Client: What chemical problem does this site pose for a nanobody?

Consultant: The target, a DUF1735 domain-containing protein from Pedobacter, offers strands and loops where acidic, basic, polar and greasy side chains lie close together. A binder has to accommodate them all. The structures and outcomes here are computed from modelled interfaces, not measured.

Client: Here is the target sequence: MRLLQLKKNLFTKIAFMFLVAALTSSCSKDKNNVDDPRAGYPKTVTIEYKVTALSAGLTKLDIRYTNETGADTDLTDQALPFTKTVRKSVAYAESAVVSINSMLPGSAKLEIYVDGKPVASSSPSSQQYLSGIAQYAFH

And the starting nanobody, our first running best: QVQLAESGGGLVQPGGSLRLSCSASGGTSGINRMGWYRQAPGKQRELVASIAFDDKGSTNYADSVKGRFTISRDNVEKRVYLEMNNLKPEDTAVYYCNAYDWMNNYWGQGTQVTVSS

Structure prediction before any mutation:
């Protein structure tokens, strides 16, 4: 009787300690990165911006792109085709943007690649004045 | 909000001259390019001239106005001018100032230019 109760109390204390350790391990796993969309950020990526003419006679445009610092770089009367590579550390939900403006009609294709993969594109067209944007939010 | 105010339109004889002016006000620090469009009755609005608001001030002209019209700017005041020389009846239109800030195109209310004998 007493020896069985002592063994039962020892098992109860050991089970409580394992239960507390399991609860603390589960609480430590509350920082589980498997389902966290922010996992892997910040990260260093290579971003490529491409702008190409889709209409005859469109040889140049004004171009803005997100640069290495996360600020905008503005180019006026930039010759097409245009390609720019940017290597930077990006945060979760940070945007990469390329924009065009022309005071003339035409069509162009805007593309953004991240580490060689296409992530955004747009093909603006206008009969009067061409403008457009492509953007990608890191996720 | 950017606001544009045009002035300098009017009636002129063929071969005459006019100077248009446009001032931008409001949140103007982001303006990248300003210019002039025109629209004759029953026609689409067309580019006349534009000028960049960078350190170069690069210009573009419609072929129909090259050698006759000159665009210039005040980069500090965000103002543009269109000097129109040797005016022809086909230059008759409403002239609109335009500004672009990479987010929006802004338009003035327009100023009438009439070239008639």
């Amino acid at each position: 009787m007493r020896l069985l109760q002592l063994k039962k109390n020892l098992f109860t204390k050991i089970a409580f300690m394992f239960l507390v350790a399991a609860l603390t391990s589960s609480c430590s796993k509350d920082k589980n990165n498997v389902d966290d969309p922010r996992a892997g950020y910040p990260k260093t990526v290579t971003i490529e911006y491409k702008v190409t003419a889709l209409s005859a006679g469109l040889t140049k445009l004004d171009i803005r792109y997100t640069n290495e610092t996360g600020a905008d770089t503005d180019l006026t009367d930039q010759a097409l085709p245009f390609t720019k590579t940017v290597r930077k550390s990006v945060a979760y939900a940070e945007s990469a943007v390329v924009s065009i403006n022309s005071m003339l009609p035409g069509s162009a294709k805007l593309e953004i690649y991240v580490d060689g993969k296409p992530v955004a594109s747009s093909s603006p067209s206008s009969q009067q004045y061409l403008s457009g944007i492509a953007q990608y939010a890191f996720h | 909000q950017v606001q544009l105010a045009e002035s300098g339109g009017g009636l002129v004889q063929p071969g005459g001259s006019l100077r248009l002016s446009c001032s931008a006000s409001g949140g103007t620090s982001g303006i990248n390019r300003m210019g002039w469009y025109r629209q004759a009755p029953g026609k689409q609005r067309e580019l006349v001239a534009s000028i960049a608001f960078d350190d170069k001030g690069s210009t573009n002209y419609a072929d129909s106005v090259k050698g006759r019209f000159t665009i210039s700017r005040d980069n500090v005041e965000k103002r543009v001018y269109l000097e129109m020389n040797n005016l022809k009846p086909e230059d008759t239109a409403v002239y609109y100032c335009n500004a672009y800030d990479w987010m929006n195109n802004y338009w003035g209310q327009g100023t009438q230019v009439t070239v008639s004998s």

Numbering is sequential along each chain, and every change is in the binder. Rank methionine in place of Arg33, with tyrosine in place of Asp101, against the start.

Consultant: The start is predicted to bind far more strongly. Arg33, in CDR1, forms salt bridges with target Asp62 and Asp77 and lies against target Met103, while binder Asp101 has no steady contact. The variant finds no reliable pose, plausibly because methionine is uncharged.

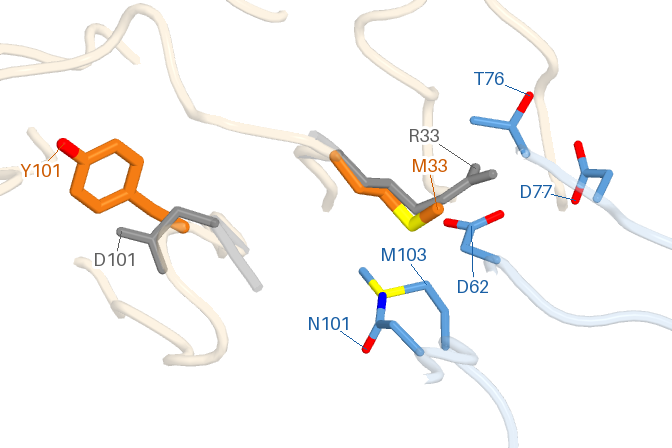
Methionine in place of Arg33 and tyrosine in place of Asp101, overlaid on the earlier pose near target Asp62 and Asp77, with old side chains gray, new ones orange and the target blue. Here and below, any dashes link polar atoms that lie close in one sampled model; the text counts only contacts that most of the models share.

Client: Does leucine in place of Arg33, alone, strengthen or weaken binding?

Consultant: It is predicted to weaken it greatly, again without a dependable pose. Leucine could cover a methionine but cannot pair with the target's aspartates.

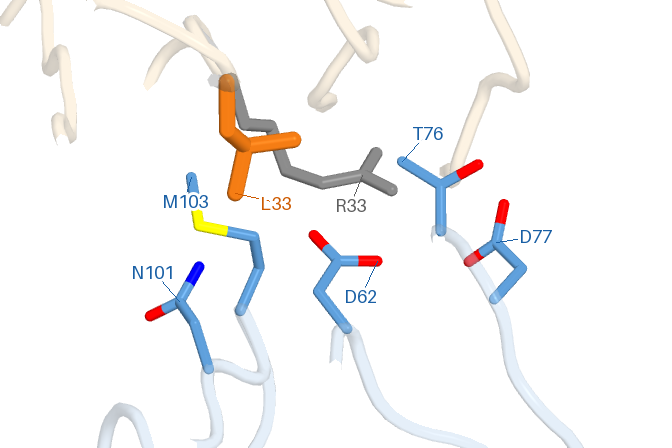
Leucine in place of Arg33, overlaid on the earlier pose near target Asp62, Asp77 and Met103.

Client: Assess whether valine in place of Asn32, with methionine in place of Phe53, damages binding.

Consultant: It doesn't; predicted binding improves, and this becomes the running best. Binder position 32 trades a hydrogen bond to target Asp62 for packing against it, and binder Tyr100 gains hydrogen bonds to that aspartate and the target's Ser102 backbone. Position 53, in CDR2, makes no steady contact either way. Neither change can be credited alone.

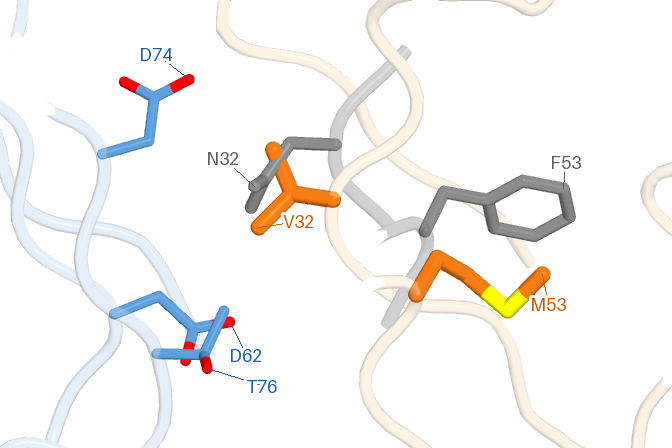
Valine in place of Asn32 and methionine in place of Phe53, with target Asp62, Asp74 and Thr76.

Client: Rank threonine in place of Ser58, with serine in place of Asn104, against the running best.

Consultant: The variant appears stronger in the predictions, so both changes carry forward. In CDR2, Thr58 rests against target Asp77, which serine only grazed, perhaps thanks to the extra methyl group. In CDR3, Ser104 brushes target Lys7, where asparagine had no steady contact. Either could contribute.

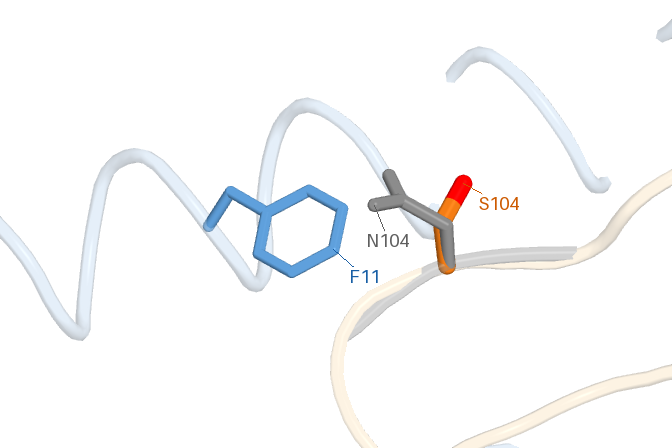
Serine in place of Asn104 near target Phe11, with the old binder overlaid on the new pose.

Client: Is tyrosine in place of Arg33, with serine in place of Asn105, expected to strengthen or weaken binding?

Consultant: To weaken it sharply, with no trustworthy pose. Binder Asn105 has no steady contact to lose, so suspicion falls on the missing salt bridges, which a neutral tyrosine cannot supply.

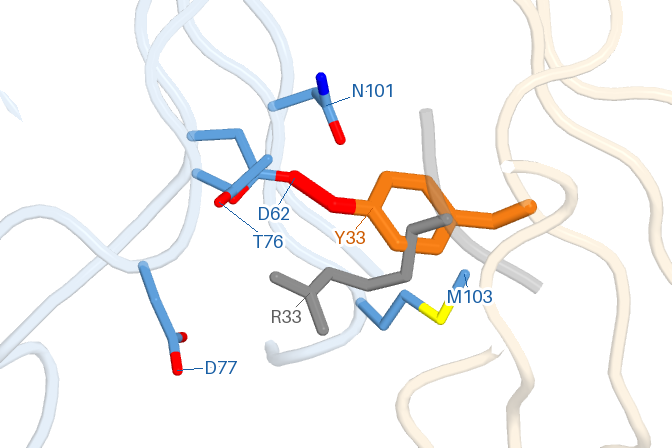
Tyrosine in place of Arg33, with target Asp62, Asp77 and Met103.

Client: Does isoleucine in place of the binder's Met103 damage binding?

Consultant: No; predicted binding is stable. Neither side chain at this CDR3 position steadily touches the target. The running best keeps methionine.

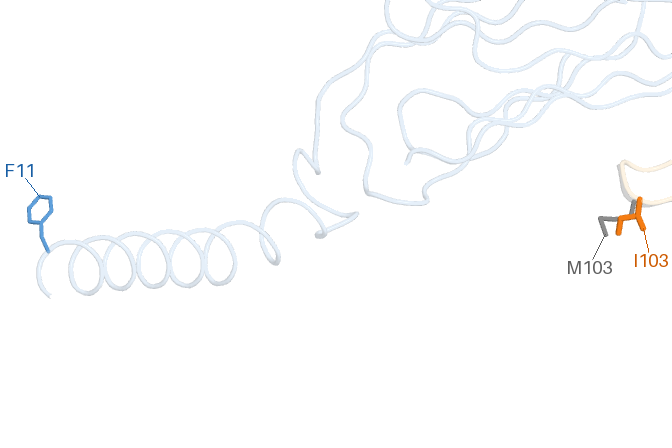
Isoleucine in place of binder Met103, with target Phe11.

Client: Which binds more strongly, the running best or a variant with lysine in place of Arg33?

Consultant: The running best, by a wide predicted margin. Lysine keeps both salt bridges but loses the packing on target Met103. Binder Val32, Asp54 and Tyr100 also lose contacts. Charge alone seems insufficient here; arginine's broad, flat tip may help seat its neighbours.

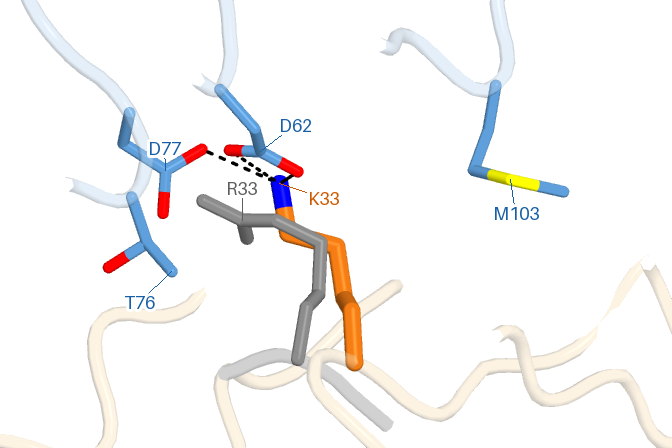
Lysine in place of Arg33, with target Asp62, Asp77 and Met103.

Client: Would arginine in place of Trp102, with asparagine in place of Ser104, strengthen or weaken binding?

Consultant: It is predicted to weaken it severely, and no convincing pose emerges. Trp102, in CDR3, spreads over target Asp62, Ile63, Arg64, Ser99, Ile100 and Asn101 and hydrogen-bonds to target Asp74. Losing that ring is the likelier cause, since earlier designs dock with Asn104.

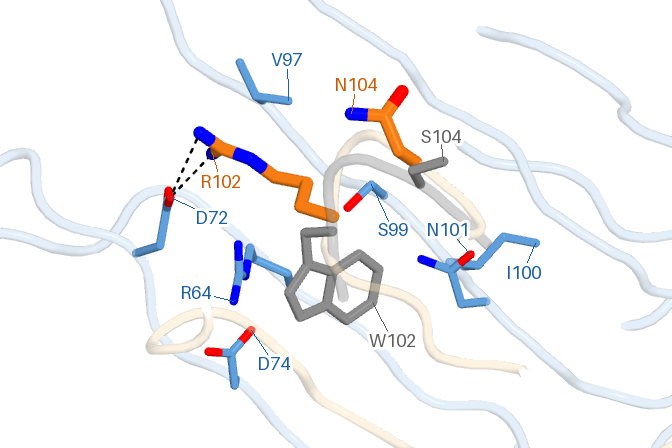
Arginine in place of Trp102 and asparagine in place of Ser104, with target Arg64, Asp74 and Asn101.

Client: Assess whether isoleucine in place of Arg33 harms binding.

Consultant: It does; predicted binding suffers badly and the pose becomes uncertain. Like leucine, it presumably leaves the two target aspartates without a countercharge.

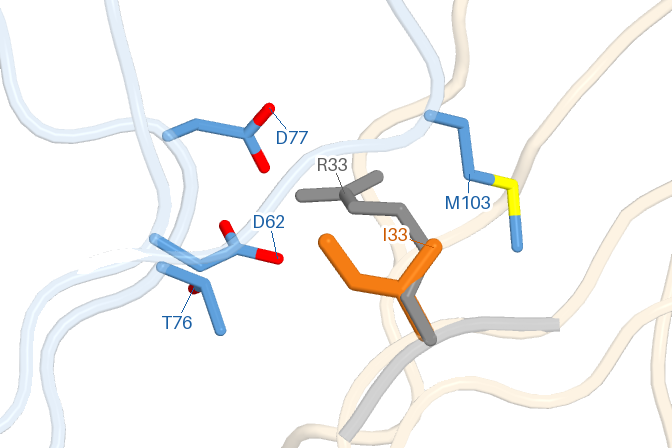
Isoleucine in place of Arg33, overlaid on the earlier pose near target Asp62 and Asp77.

Client: Rank phenylalanine in place of Trp102, with valine in place of Asn105, against the running best.

Consultant: The running best is predicted to bind more strongly. Phenylalanine covers the same target residues but lacks the ring NH to bond with target Asp74, and binder Tyr100 loses its backbone hydrogen bond. Val105 makes no steady contact. The smaller ring may fit less well, though its effect isn't isolated.

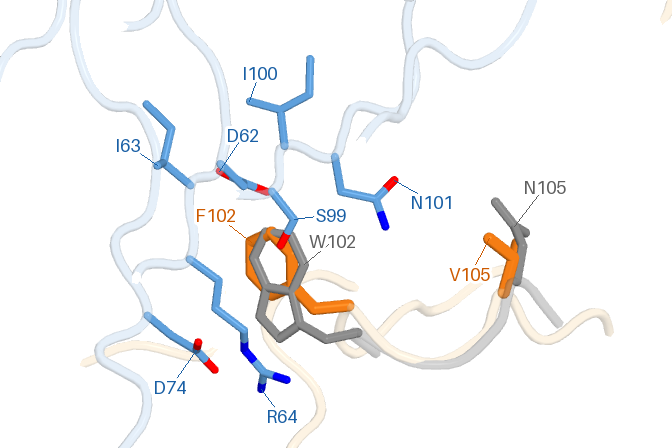
Phenylalanine in place of Trp102 and valine in place of Asn105, with target Asp62, Arg64 and Asp74.

Client: Does arginine in place of Asn105 strengthen or weaken binding?

Consultant: It is predicted to strengthen it, giving a new running best. Where asparagine had no steady partner, the longer arginine hydrogen-bonds to target Asn101 and the target's Ser102 backbone, and leans on target Tyr129. That apparently outweighs losing the bond from binder Trp102 to target Asp74.

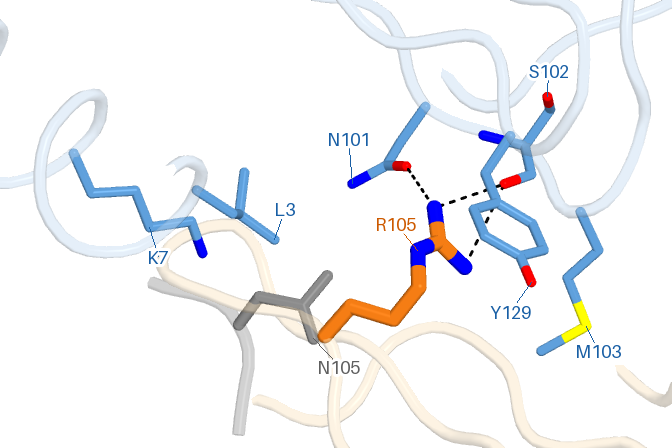
Arginine in place of Asn105, with target Asn101, Ser102 and Tyr129.

Client: Is glycine in place of Ser50 damaging?

Consultant: No; modelled binding holds steady. Either residue at this CDR2 position only skims target Met103. Binder Asn60 loses its hydrogen bonds to target Lys60 and Asp77, and binder Asn98 its packing, so the contacts don't explain the tie. Serine stays.

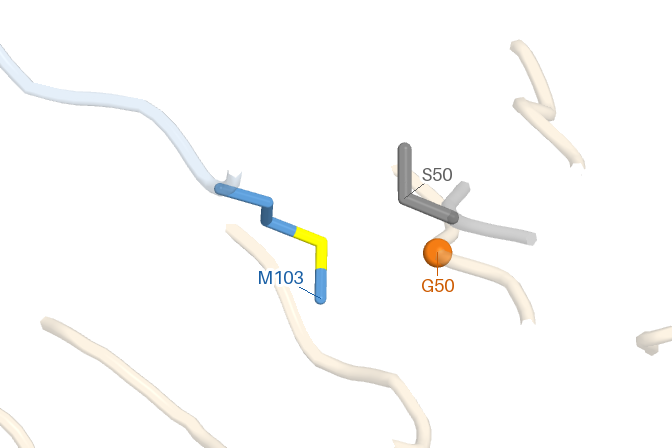
Glycine in place of Ser50, with target Met103.

Client: Rank isoleucine in place of Asn98, with histidine in place of Tyr100, against the running best.

Consultant: The running best is expected to bind far more strongly. Both changes are in CDR3. Ile98 still meets target Met103. His100 keeps the hydrogen bond to target Asp62 and touches target Asn101, but loses tyrosine's contacts with target Ser102 and Met103. The smaller ring may be unable to span that stretch.

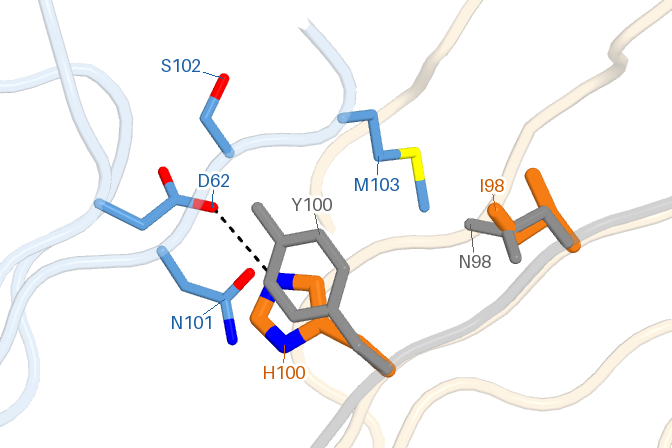
Histidine in place of Tyr100 and isoleucine in place of Asn98, with target Asp62, Ser102 and Met103.

Client: Does threonine in place of Ser104, with isoleucine in place of Arg105, strengthen or weaken binding?

Consultant: It is predicted to weaken it greatly. Thr104 picks up target Phe11, and Ile105 still touches target Tyr129, but isoleucine's side chain cannot make arginine's hydrogen bonds. Binder Tyr100 also loses its backbone bond. Those losses probably outweigh the new packing and binder Trp102's restored bond to target Asp74.

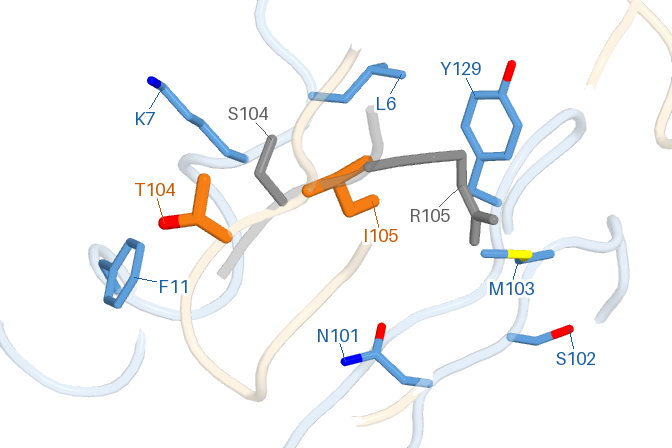
Isoleucine in place of Arg105 and threonine in place of Ser104, with target Phe11, Asn101 and Tyr129.

Client: Assess whether threonine in place of Asn98, with arginine in place of Tyr100, damages binding.

Consultant: It does, heavily, in the predictions. Arg100 forms a salt bridge with target Asp62 but, like histidine, gives up target Ser102 and Met103. Thr98 scarcely reaches that methionine, and binder Arg105 loses its bond to target Asn101. An added salt bridge doesn't seem to repay these losses.

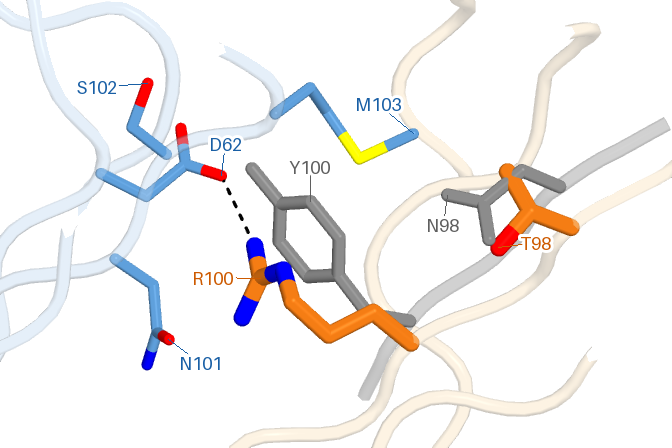
Arginine in place of Tyr100 and threonine in place of Asn98, with target Asp62, Asn101 and Met103.

Client: How does proline in place of Asp54, with arginine in place of Trp102, rank against the running best?

Consultant: The running best is predicted to be much stronger. Pro54, in CDR2, touches target Thr76 but loses aspartate's hydrogen bond to it. Arg102 trades tryptophan's broad footprint for contact with target Arg64, where the like charges probably repel.

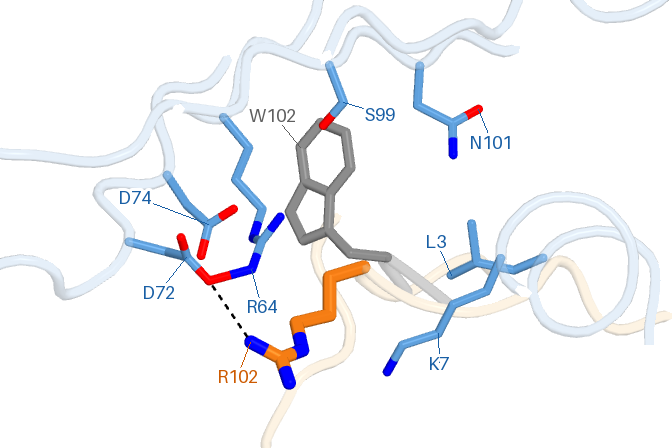
Arginine in place of Trp102, with target Arg64, Asp74 and Asn101.

Client: Does isoleucine in place of Val32, with lysine in place of Arg33, strengthen or weaken binding?

Consultant: Neither; predicted binding stays about the same, and the running best stands. Ile32 sits against target Asp62 as valine does, and this time lysine keeps both salt bridges and the packing on target Met103. Binder Ile32 or Arg105, both absent from the earlier lysine variant, may compensate.

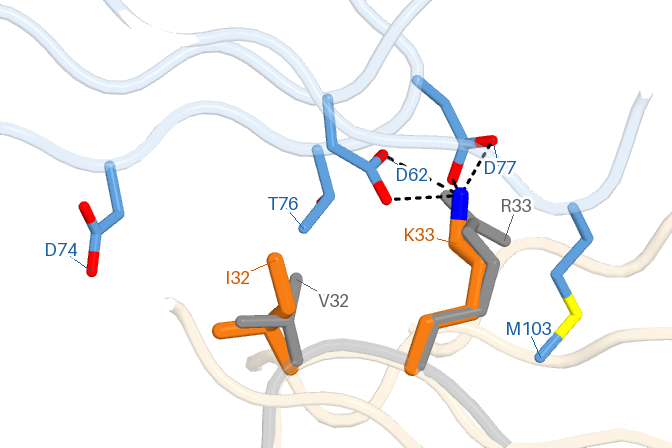
Lysine in place of Arg33 and isoleucine in place of Val32, with target Asp62, Asp77 and Met103.

Client: Which design is best overall?

Consultant: The one carrying Val32, Met53, Thr58, Ser104 and Arg105, predicted to bind far better than the start, with a confidently modelled interface: QVQLAESGGGLVQPGGSLRLSCSASGGTSGIVRMGWYRQAPGKQRELVASIAMDDKGTTNYADSVKGRFTISRDNVEKRVYLEMNNLKPEDTAVYYCNAYDWMSRYWGQGTQVTVSS

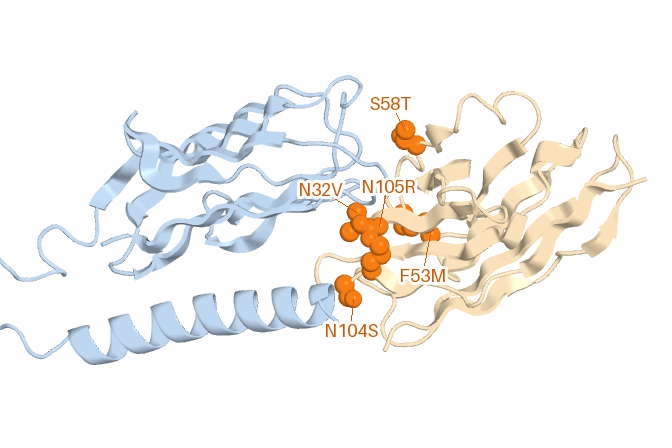
The final complex, with the target pale blue, the binder pale orange and side chains that differ from the start as orange spheres.

Client: What does this target want from a binder?

Consultant: The predictions favor a positive charge at binder position 33, between target Asp62 and Asp77, with arginine more dependable than lysine. In CDR3 they favor Tyr100 reaching from target Asp62 to Met103, Trp102 lying across the strands, and Arg105 hydrogen-bonding to target Asn101 and Ser102. Binder Val32 and Thr58 add packing, while framework Tyr37, Leu47 and Trp107 cover the patch around target Met103 and Tyr129.

They disfavor neutral residues at binder position 33 and, judging from paired changes, histidine or arginine at 100, isoleucine at 105, and a smaller ring or a positive charge at 102, beside target Arg64.